A nanobody against a bacterial SH3 domain, replacement by replacement

The target, an SH3 domain-containing protein from Microbacteriaceae: MRRATLTHTYQSPTGSPLQLRRGDTVHVGSADHPRPGFEFVLTADGHGWVPTRHLTNDRPAAVIRFAYDTTELDATIGDRITVIVDDPHVGQSWCRTPDGREGWLPRDILG

The starting nanobody: QVQLVESGGGLVQAGGSLRLSCAASGFTSPIIAMAWYRQAPGKEREWVAAIFVKDGVTKYADSVKGRFTISRDNAKNTVYLQMNSLKPEDTAVYYCYVQSDSPYWGQGTQVTVSA

Structure prediction before any mutation:
Amino acid sequence: MRRATLTHTYQSPTGSPLQLRRGDTVHVGSADHPRPGFEFVLTADGHGWVPTRHLTNDRPAAVIRFAYDTTELDATIGDRITVIVDDPHVGQSWCRTPDGREGWLPRDILG
Amino acid sequence: QVQLVESGGGLVQAGGSLRLSCAASGFTSPIIAMAWYRQAPGKEREWVAAIFVKDGVTKYADSVKGRFTISRDNAKNTVYLQMNSLKPEDTAVYYCYVQSDSPYWGQGTQVTVSA
Repeated sequence: MRRATLTHTYQSPTGSPLQLRRGDTVHVGSADHPRPGFEFVLTADGHGWVPTRHLTNDRPAAVIRFAYDTTELDATIGDRITVIVDDPHVGQSWCRTPDGREGWLPRDILG
Repeated sequence: QVQLVESGGGLVQAGGSLRLSCAASGFTSPIIAMAWYRQAPGKEREWVAAIFVKDGVTKYADSVKGRFTISRDNAKNTVYLQMNSLKPEDTAVYYCYVQSDSPYWGQGTQVTVSA
């Protein structure tokens, strides 16, 4: 684990996050999207962005290969955070705030 | 500029029906999915239903399955929520949600279901 200070404010007012487990079935419907390395999916519990490598190759129904939590943090420039896991494939890191919230942040705003 | 215009909310007796509409305009990026969320007083906002634009696939929260139907006008970027067999527990502000390049939220429309 390492510490970082945000160089930019990040707000991602997405809907309810998904906690996806290995073996969960998702519907992949995004054909044209702005997030390289991700697919937009629907499930029985909602929707979210999932890294393509976490999905089997089947379409439009795919299966989760590795558990994935879609939670994204909101954070303010200058916030001190703990980086727990880096995911350079999709340019994100799983982080923890001092008040104990956890979620993804873009790696390029971590100082 | 992106606009989401919701309509169709109101007061209805338990067992009744309402149809919500959300007209989306001003998008320069493709719309991927459209959805409805709701927030009751003192509760977290919760997802209700979603539809993929490309293939029309729908998904529903368990609490509304069989009672609510999400649909979309193919000729317009308008999403609907047909709400049947309404219960007092369905009372909430209902928000339109559109996923495009970014998430976009409507201002909300109040639905009140009286006993």

The site spans target strand residues, including H27, F40, L42, H47 and W49, and adjoining loops, including P13 to G15. The binder meets it with all three CDR loops and part of its framework. Numbering runs sequentially along each chain, without an antibody scheme. All structures and binding changes here are computed, and none has been confirmed by measurement. Each mutant is made from the current lead, initially the starting nanobody, and compared with it.

1. Binder F52 in CDR2 covers target H27 to G29 and F40 to L42, while Y97 in CDR3 rests on target H47. Which way does predicted affinity move with F52T and Y97L? Result: sharply downward. No reliable complex emerges. Losing two aromatic rings probably removes much buried surface, though their shares cannot be separated.

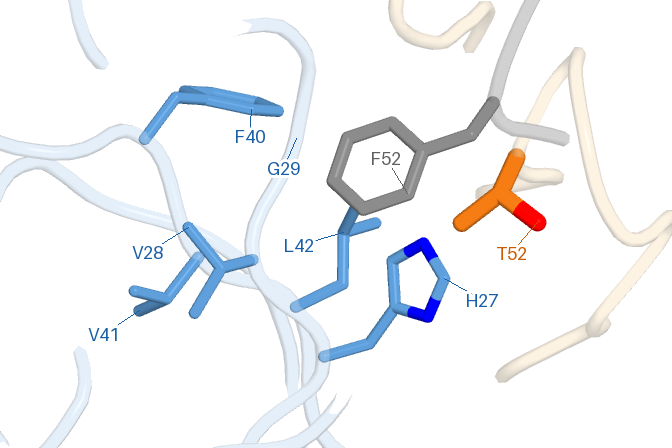
F52T beside target H27 to G29 and F40 to L42, with the old side chain gray, the new one orange and target residues blue. Only one of the repeated predictions is pictured each time, with dashes for its possible hydrogen bonds; the text goes by what most predictions agree on, which may be fewer bonds.

2. Binder K54 in CDR2 grazes target G29, and D101 in CDR3 grazes target P34. Do K54G and D101S improve the fit? Result: no, predicted binding is essentially unchanged. The glycine has no stable contact, and the serine settles against target P34. Both charges seem dispensable, but the lead stays.

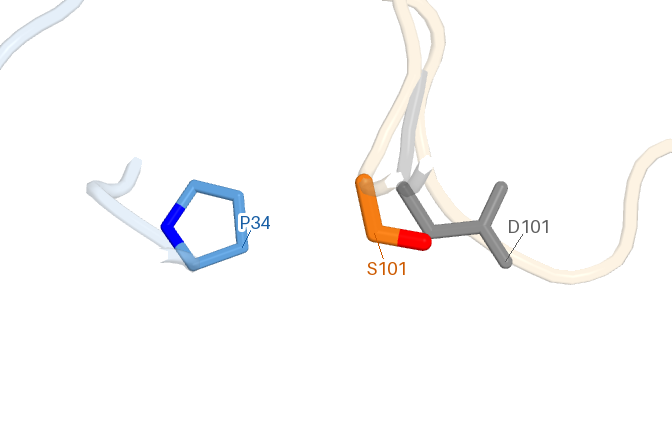
D101S beside target P34.

3. Binder I32 in CDR1 lies against target F40 and W49, and K59 in CDR2 against target L42 and T43. With I32V and K59I, would the binder hold more firmly? Result: no, far less firmly, by prediction. The model cannot place it with confidence. Valine has less reach and isoleucine lacks lysine's flexibility, so either could be responsible.

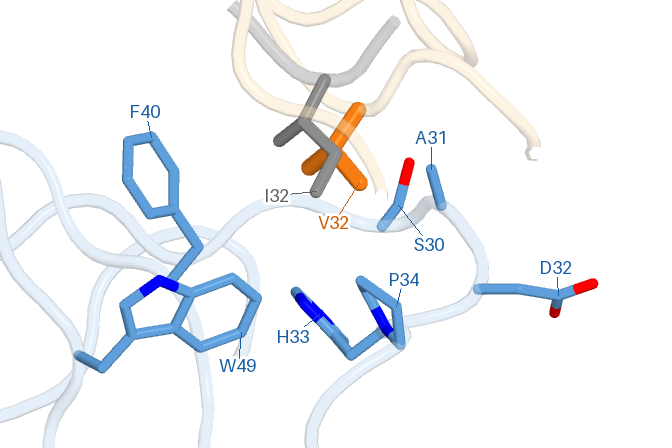
I32V near target S30 to P34, F40 and W49.

4. Binder I32 and F52 both touch target F40, and D101 skims target P34. Where does affinity go with I32V, F52E and D101I? Result: downward in the prediction. Binder V32 meets target P34 and F40, and I101 meets target P34. Binder E52 keeps target G29 and L42 and hydrogen-bonds to the target's S30 backbone, while binder A50 loses target L42. One polar bond may be poor compensation for lost nonpolar packing.

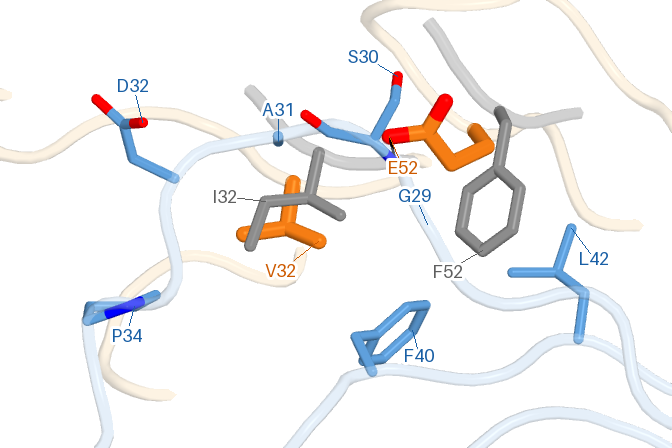
F52E and I32V near target G29, S30, P34, F40 and L42.

5. In CDR1, binder P30 brushes target D32, and I32 sits on target F40 and W49. Do P30A and I32V improve complementarity? Result: no, predicted binding is much worse, with no dependable placement. Removing proline could loosen the loop, but valine at 32 is again a suspect.

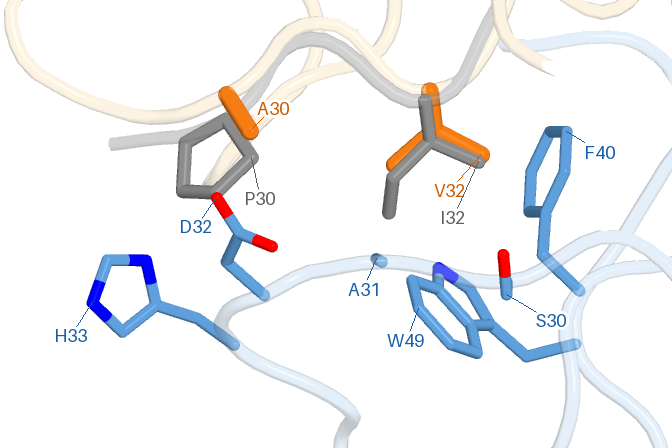
I32V and P30A near target S30 to H33, F40 and W49.

6. Binder I32 and F52 share target F40, while D101 lies just within reach of target P34. Would I32V, F52Y and D101S tighten the grip? Result: no, it is predicted to be far looser. The bound arrangement becomes uncertain. The serine was tolerated earlier, which points toward the shorter valine or tyrosine's added hydroxyl.

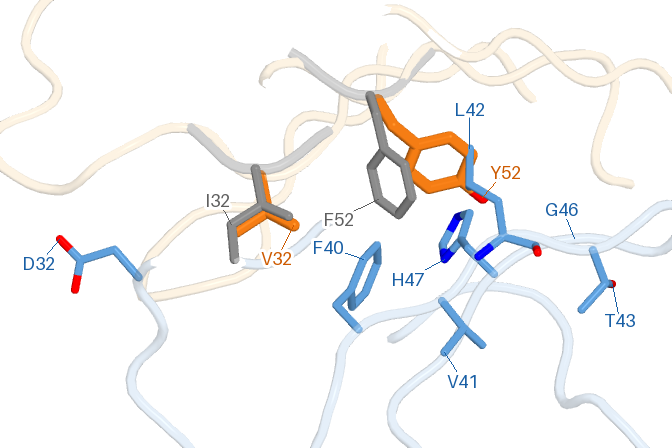
F52Y and I32V, overlaid on the lead's pose, near target D32, F40 to T43 and H47.

7. Binder D55 in CDR2 hydrogen-bonds to target H27. In which direction does D55K move affinity? Result: steeply downward, as computed. No convincing complex forms. Aspartate can accept a hydrogen bond from histidine, whereas lysine is longer, positive and unable to accept one, which likely explains the loss.

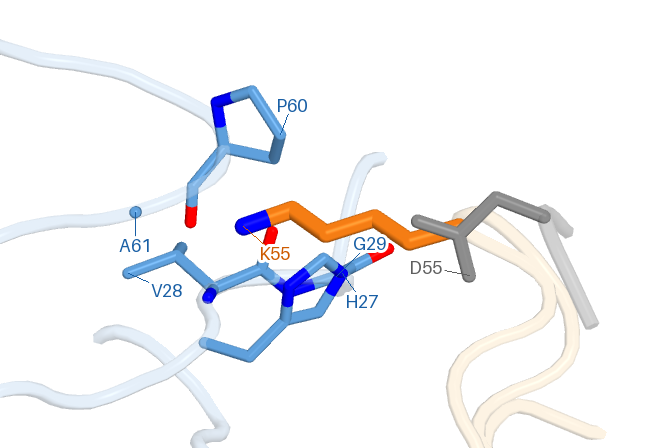
D55K, overlaid on the lead's pose, near target H27 to G29 and P60.

8. Binder F52 covers the patch around target V41 and L42, and Q99 in CDR3 touches target F40 and W49. Do F52Y and Q99M make a better match? Result: no, modelled binding worsens greatly, and the binder's position is unresolved. The hydroxyl may fit badly in a snug site, but methionine's part is unknown.

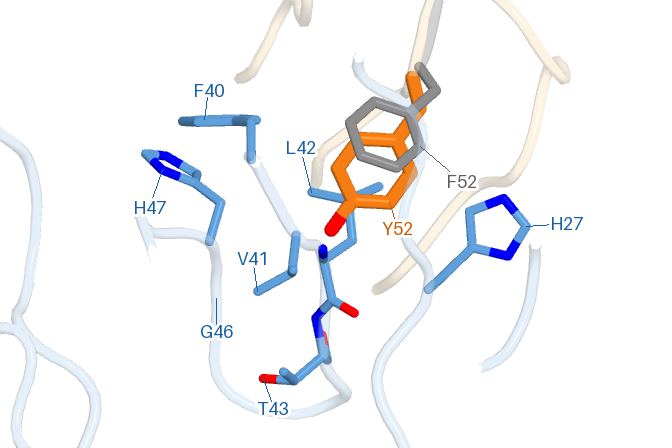
F52Y, overlaid on the lead's pose, near target H27, F40 to T43 and H47.

9. Binder K54 only skims target G29, while Q99 leans on target F40 and W49. Given K54Y and Q99N, would the hold be firmer? Result: no, a much weaker one is expected. There is no trustworthy pose to inspect. A bulky ring might crowd the CDR2 turn, or the shorter amide might sit poorly against the aromatics.

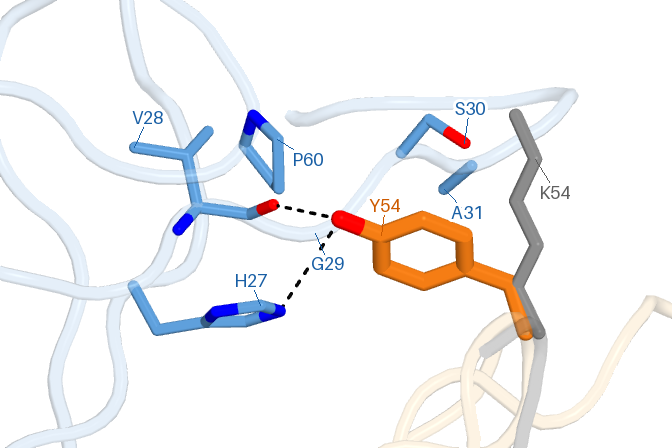
K54Y near target H27 to A31 and P60.

10. Binder I32 bridges target F40 and W49. What does I32V alone do to affinity? Result: the prediction drops sharply. Valine retains only target F40, and binder W105 loses target G15. One missing carbon apparently matters here, and could account for much of the earlier losses involving I32V, although it leaves the milder fall of mutant 4 unexplained.

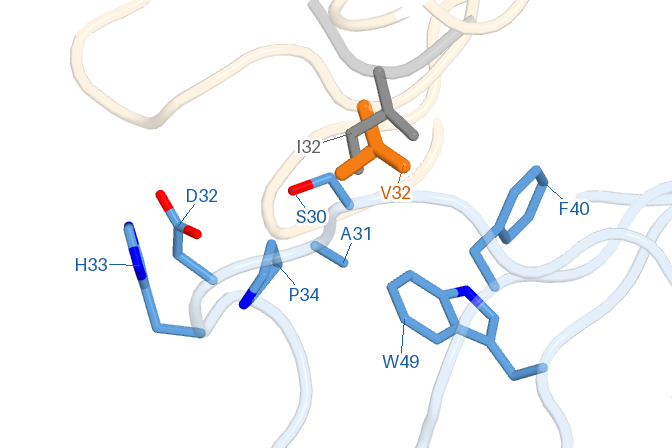
I32V near target S30 to P34, F40 and W49.

11. Binder F52 spans target H27 to G29 and F40 to L42, with K54 at the margin by target G29. Do F52R and K54Y improve the fit? Result: no, predicted binding is far poorer. The model finds no settled complex. Burying arginine's charge is probably costly, though the tyrosine may contribute.

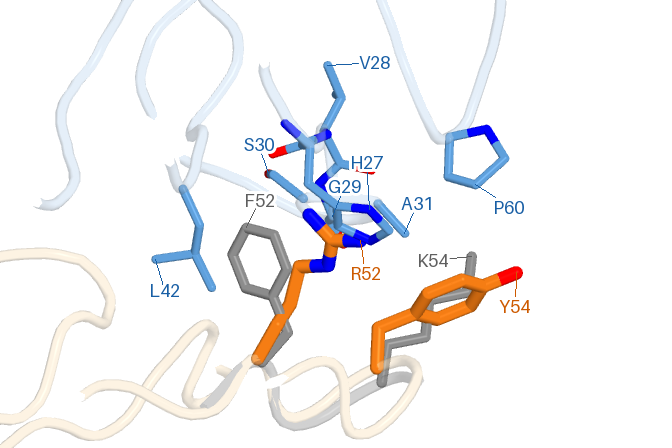
F52R and K54Y, overlaid on the lead's pose, near target H27 to A31 and L42.

12. Binder P30 makes glancing contact with target D32. Would P30T make the binder hold more firmly? Result: no, about as firmly as before, by prediction. Threonine finds no lasting partner, suggesting that this edge position contributes little here. The starting nanobody remains the current lead.

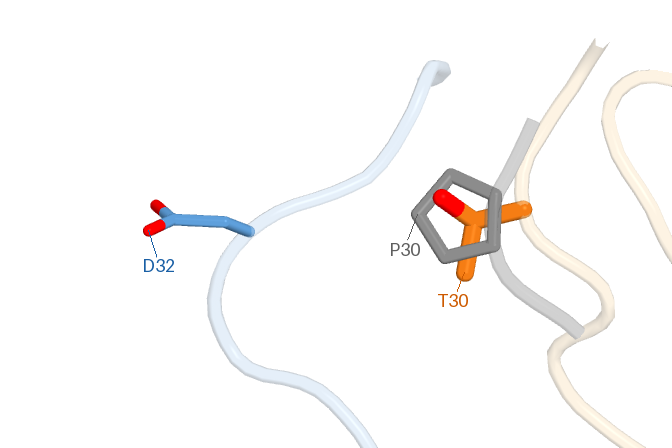
P30T beside target D32.

13. Binder K54 and D101 lightly touch target G29 and P34 respectively, and T58 in CDR2 has no regular contact. Which way does affinity move with K54G, T58A and D101S? Result: upward in the prediction, and all three carry forward. Binder G54 still grazes target G29, and S101 rests on target P34. Binder I32 gains target P34, F52 gains target S30, and D55 gains target G29. Only T58A distinguishes this from mutant 2, yet the alanine has no steady contact, so its effect is presumably indirect.

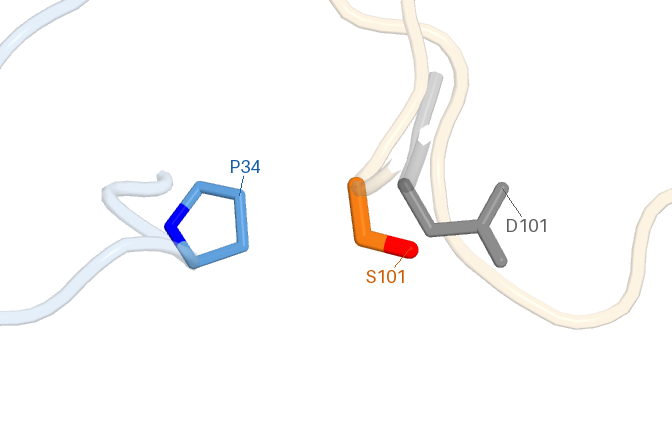
D101S beside target P34.

14. In CDR3, binder Q99 touches target F40 and W49, and P103 touches target P13. Do Q99I and P103G improve complementarity? Result: yes, predicted binding improves, and this becomes the current lead. Isoleucine keeps both aromatic contacts, while glycine mostly releases target P13. Binder Y97 now reaches target P13, and framework Y37 reaches target S16. A less polar side chain or a freer loop could explain the gain.

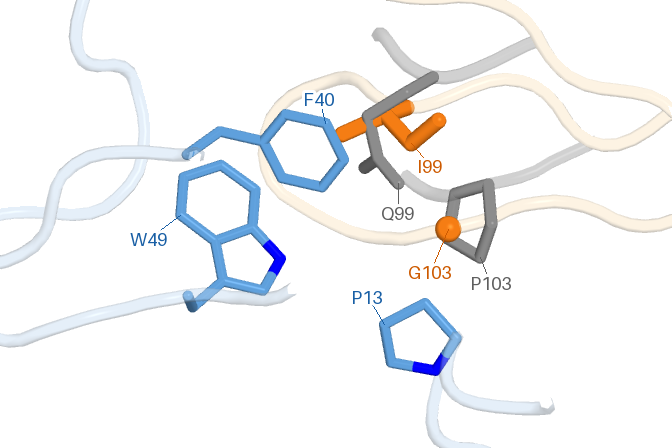
Q99I and P103G near target P13, F40 and W49.

15. In CDR2, binder A50 touches target L42, while D55 hydrogen-bonds to target H27 and, backbone to backbone, to target G29. With A50G and D55S, would the grip be firmer? Result: no, the computed grip is far weaker. Glycine scarcely reaches target L42, and serine keeps no stable contact. Binder I32 also loses target S30 and P34. A few contacts appear elsewhere, but they seem unable to replace the CDR2 anchoring.

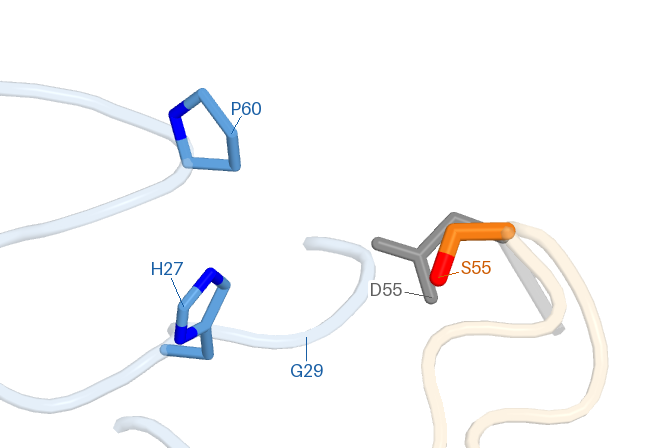
D55S near target H27, G29 and P60.

16. Binder I32 now touches target S30, D32, P34, F40 and W49, and F52 covers its usual patch plus target S30. Where do I32L and F52H take affinity? Result: far downward, by prediction, with no credible pose. Leucine branches differently and histidine is smaller and more polar, so either may spoil a close fit.

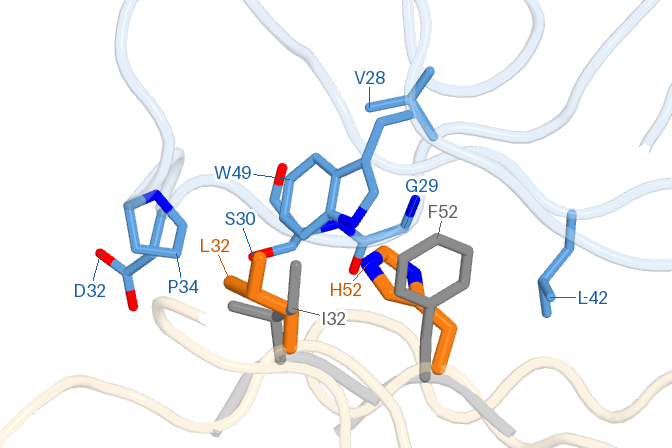
F52H and I32L, overlaid on the lead's pose, near target V28 to S30, P34, L42 and W49.

17. Binder I99 lies against target F40 and W49. Does I99G improve the fit? Result: yes, modelled binding improves, and glycine enters the current lead. It hardly touches either ring, but binder Y97 gains target F40, P30 gains target P34, and Y37 hydrogen-bonds to the target's S16 backbone. Binder I32 gives up target W49, and Y97 loses its packing against target P13. Removing the side chain may let the neighbours settle more favorably.

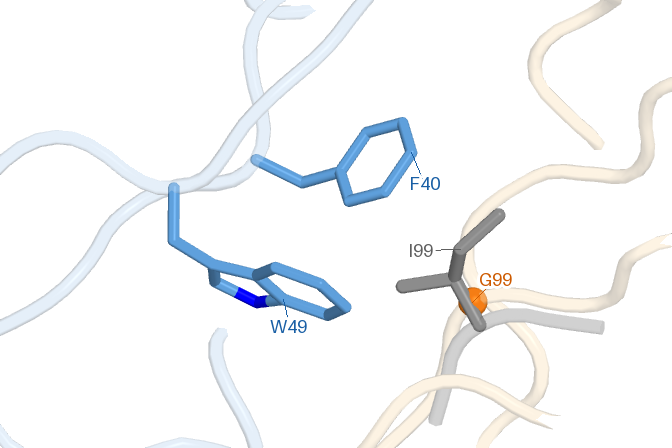
I99G beside target F40 and W49.

18. Binder I32 nestles among target S30, D32, P34 and F40, and G54 grazes target G29. Would I32F and G54N give a firmer hold? Result: no, a far weaker one is predicted. Phenylalanine reaches target P34, F40 and W49 but leaves target S30 and D32, while asparagine touches target S30. Binder D55 loses its backbone bond to target G29, and F52 loses target S30. Added bulk at either position may push the loops out of place.

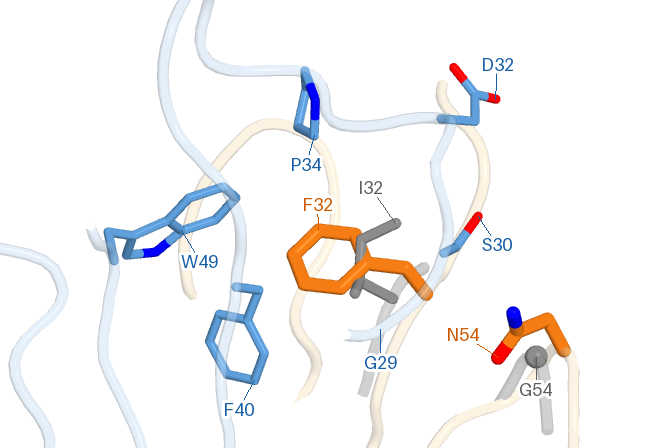
I32F and G54N near target G29, S30, D32, P34, F40 and W49.

19. Binder Y97 lies against target F40, H47 and W49 and hydrogen-bonds to the target's P13 backbone. Which way does Y97A move affinity? Result: sharply downward in the prediction. The binder no longer docks reliably. Alanine offers neither ring nor hydroxyl, so both the packing and the bond are probably lost.

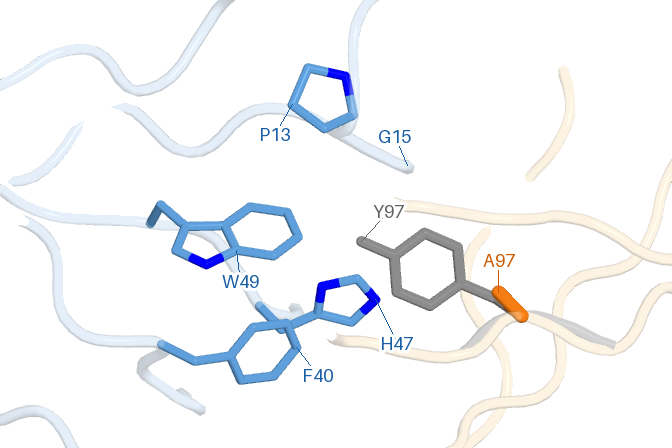
Y97A, overlaid on the lead's pose, near target P13, G15, F40, H47 and W49.

The best design is mutant 17, which differs from the start by K54G, T58A, Q99G, D101S and P103G. Its interface is confidently modelled, and its predicted binding is far better than the starting nanobody's.

Its sequence: QVQLVESGGGLVQAGGSLRLSCAASGFTSPIIAMAWYRQAPGKEREWVAAIFVGDGVAKYADSVKGRFTISRDNAKNTVYLQMNSLKPEDTAVYYCYVGSSSGYWGQGTQVTVSA

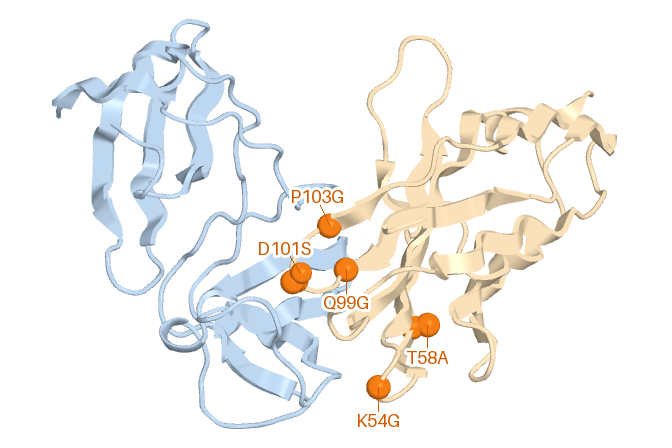
The final complex, with the target pale blue, the binder pale orange and side chains that differ from the start as orange spheres.

What does this target want from a binder? The predictions favor isoleucine at binder 32 against target F40 and P34, aspartate at 55 for target H27, and tyrosine at 97 across target F40, H47 and W49. Single replacements support each of these. They also favor phenylalanine at 52 over target H27 to S30 and F40 to L42, although it was only ever changed alongside other residues. Binder A50 and K59 against target L42, and framework Y37, W47 and W105, complete the interface but were not tested individually.

Around these anchors, the predictions favor small residues: glycine at binder 99, alanine at 58 and, with less individual evidence, glycine at 54 and 103 and serine at 101. They argue against reshaping 32, putting polar groups at 52, reversing the charge at 55 or removing the ring at 97.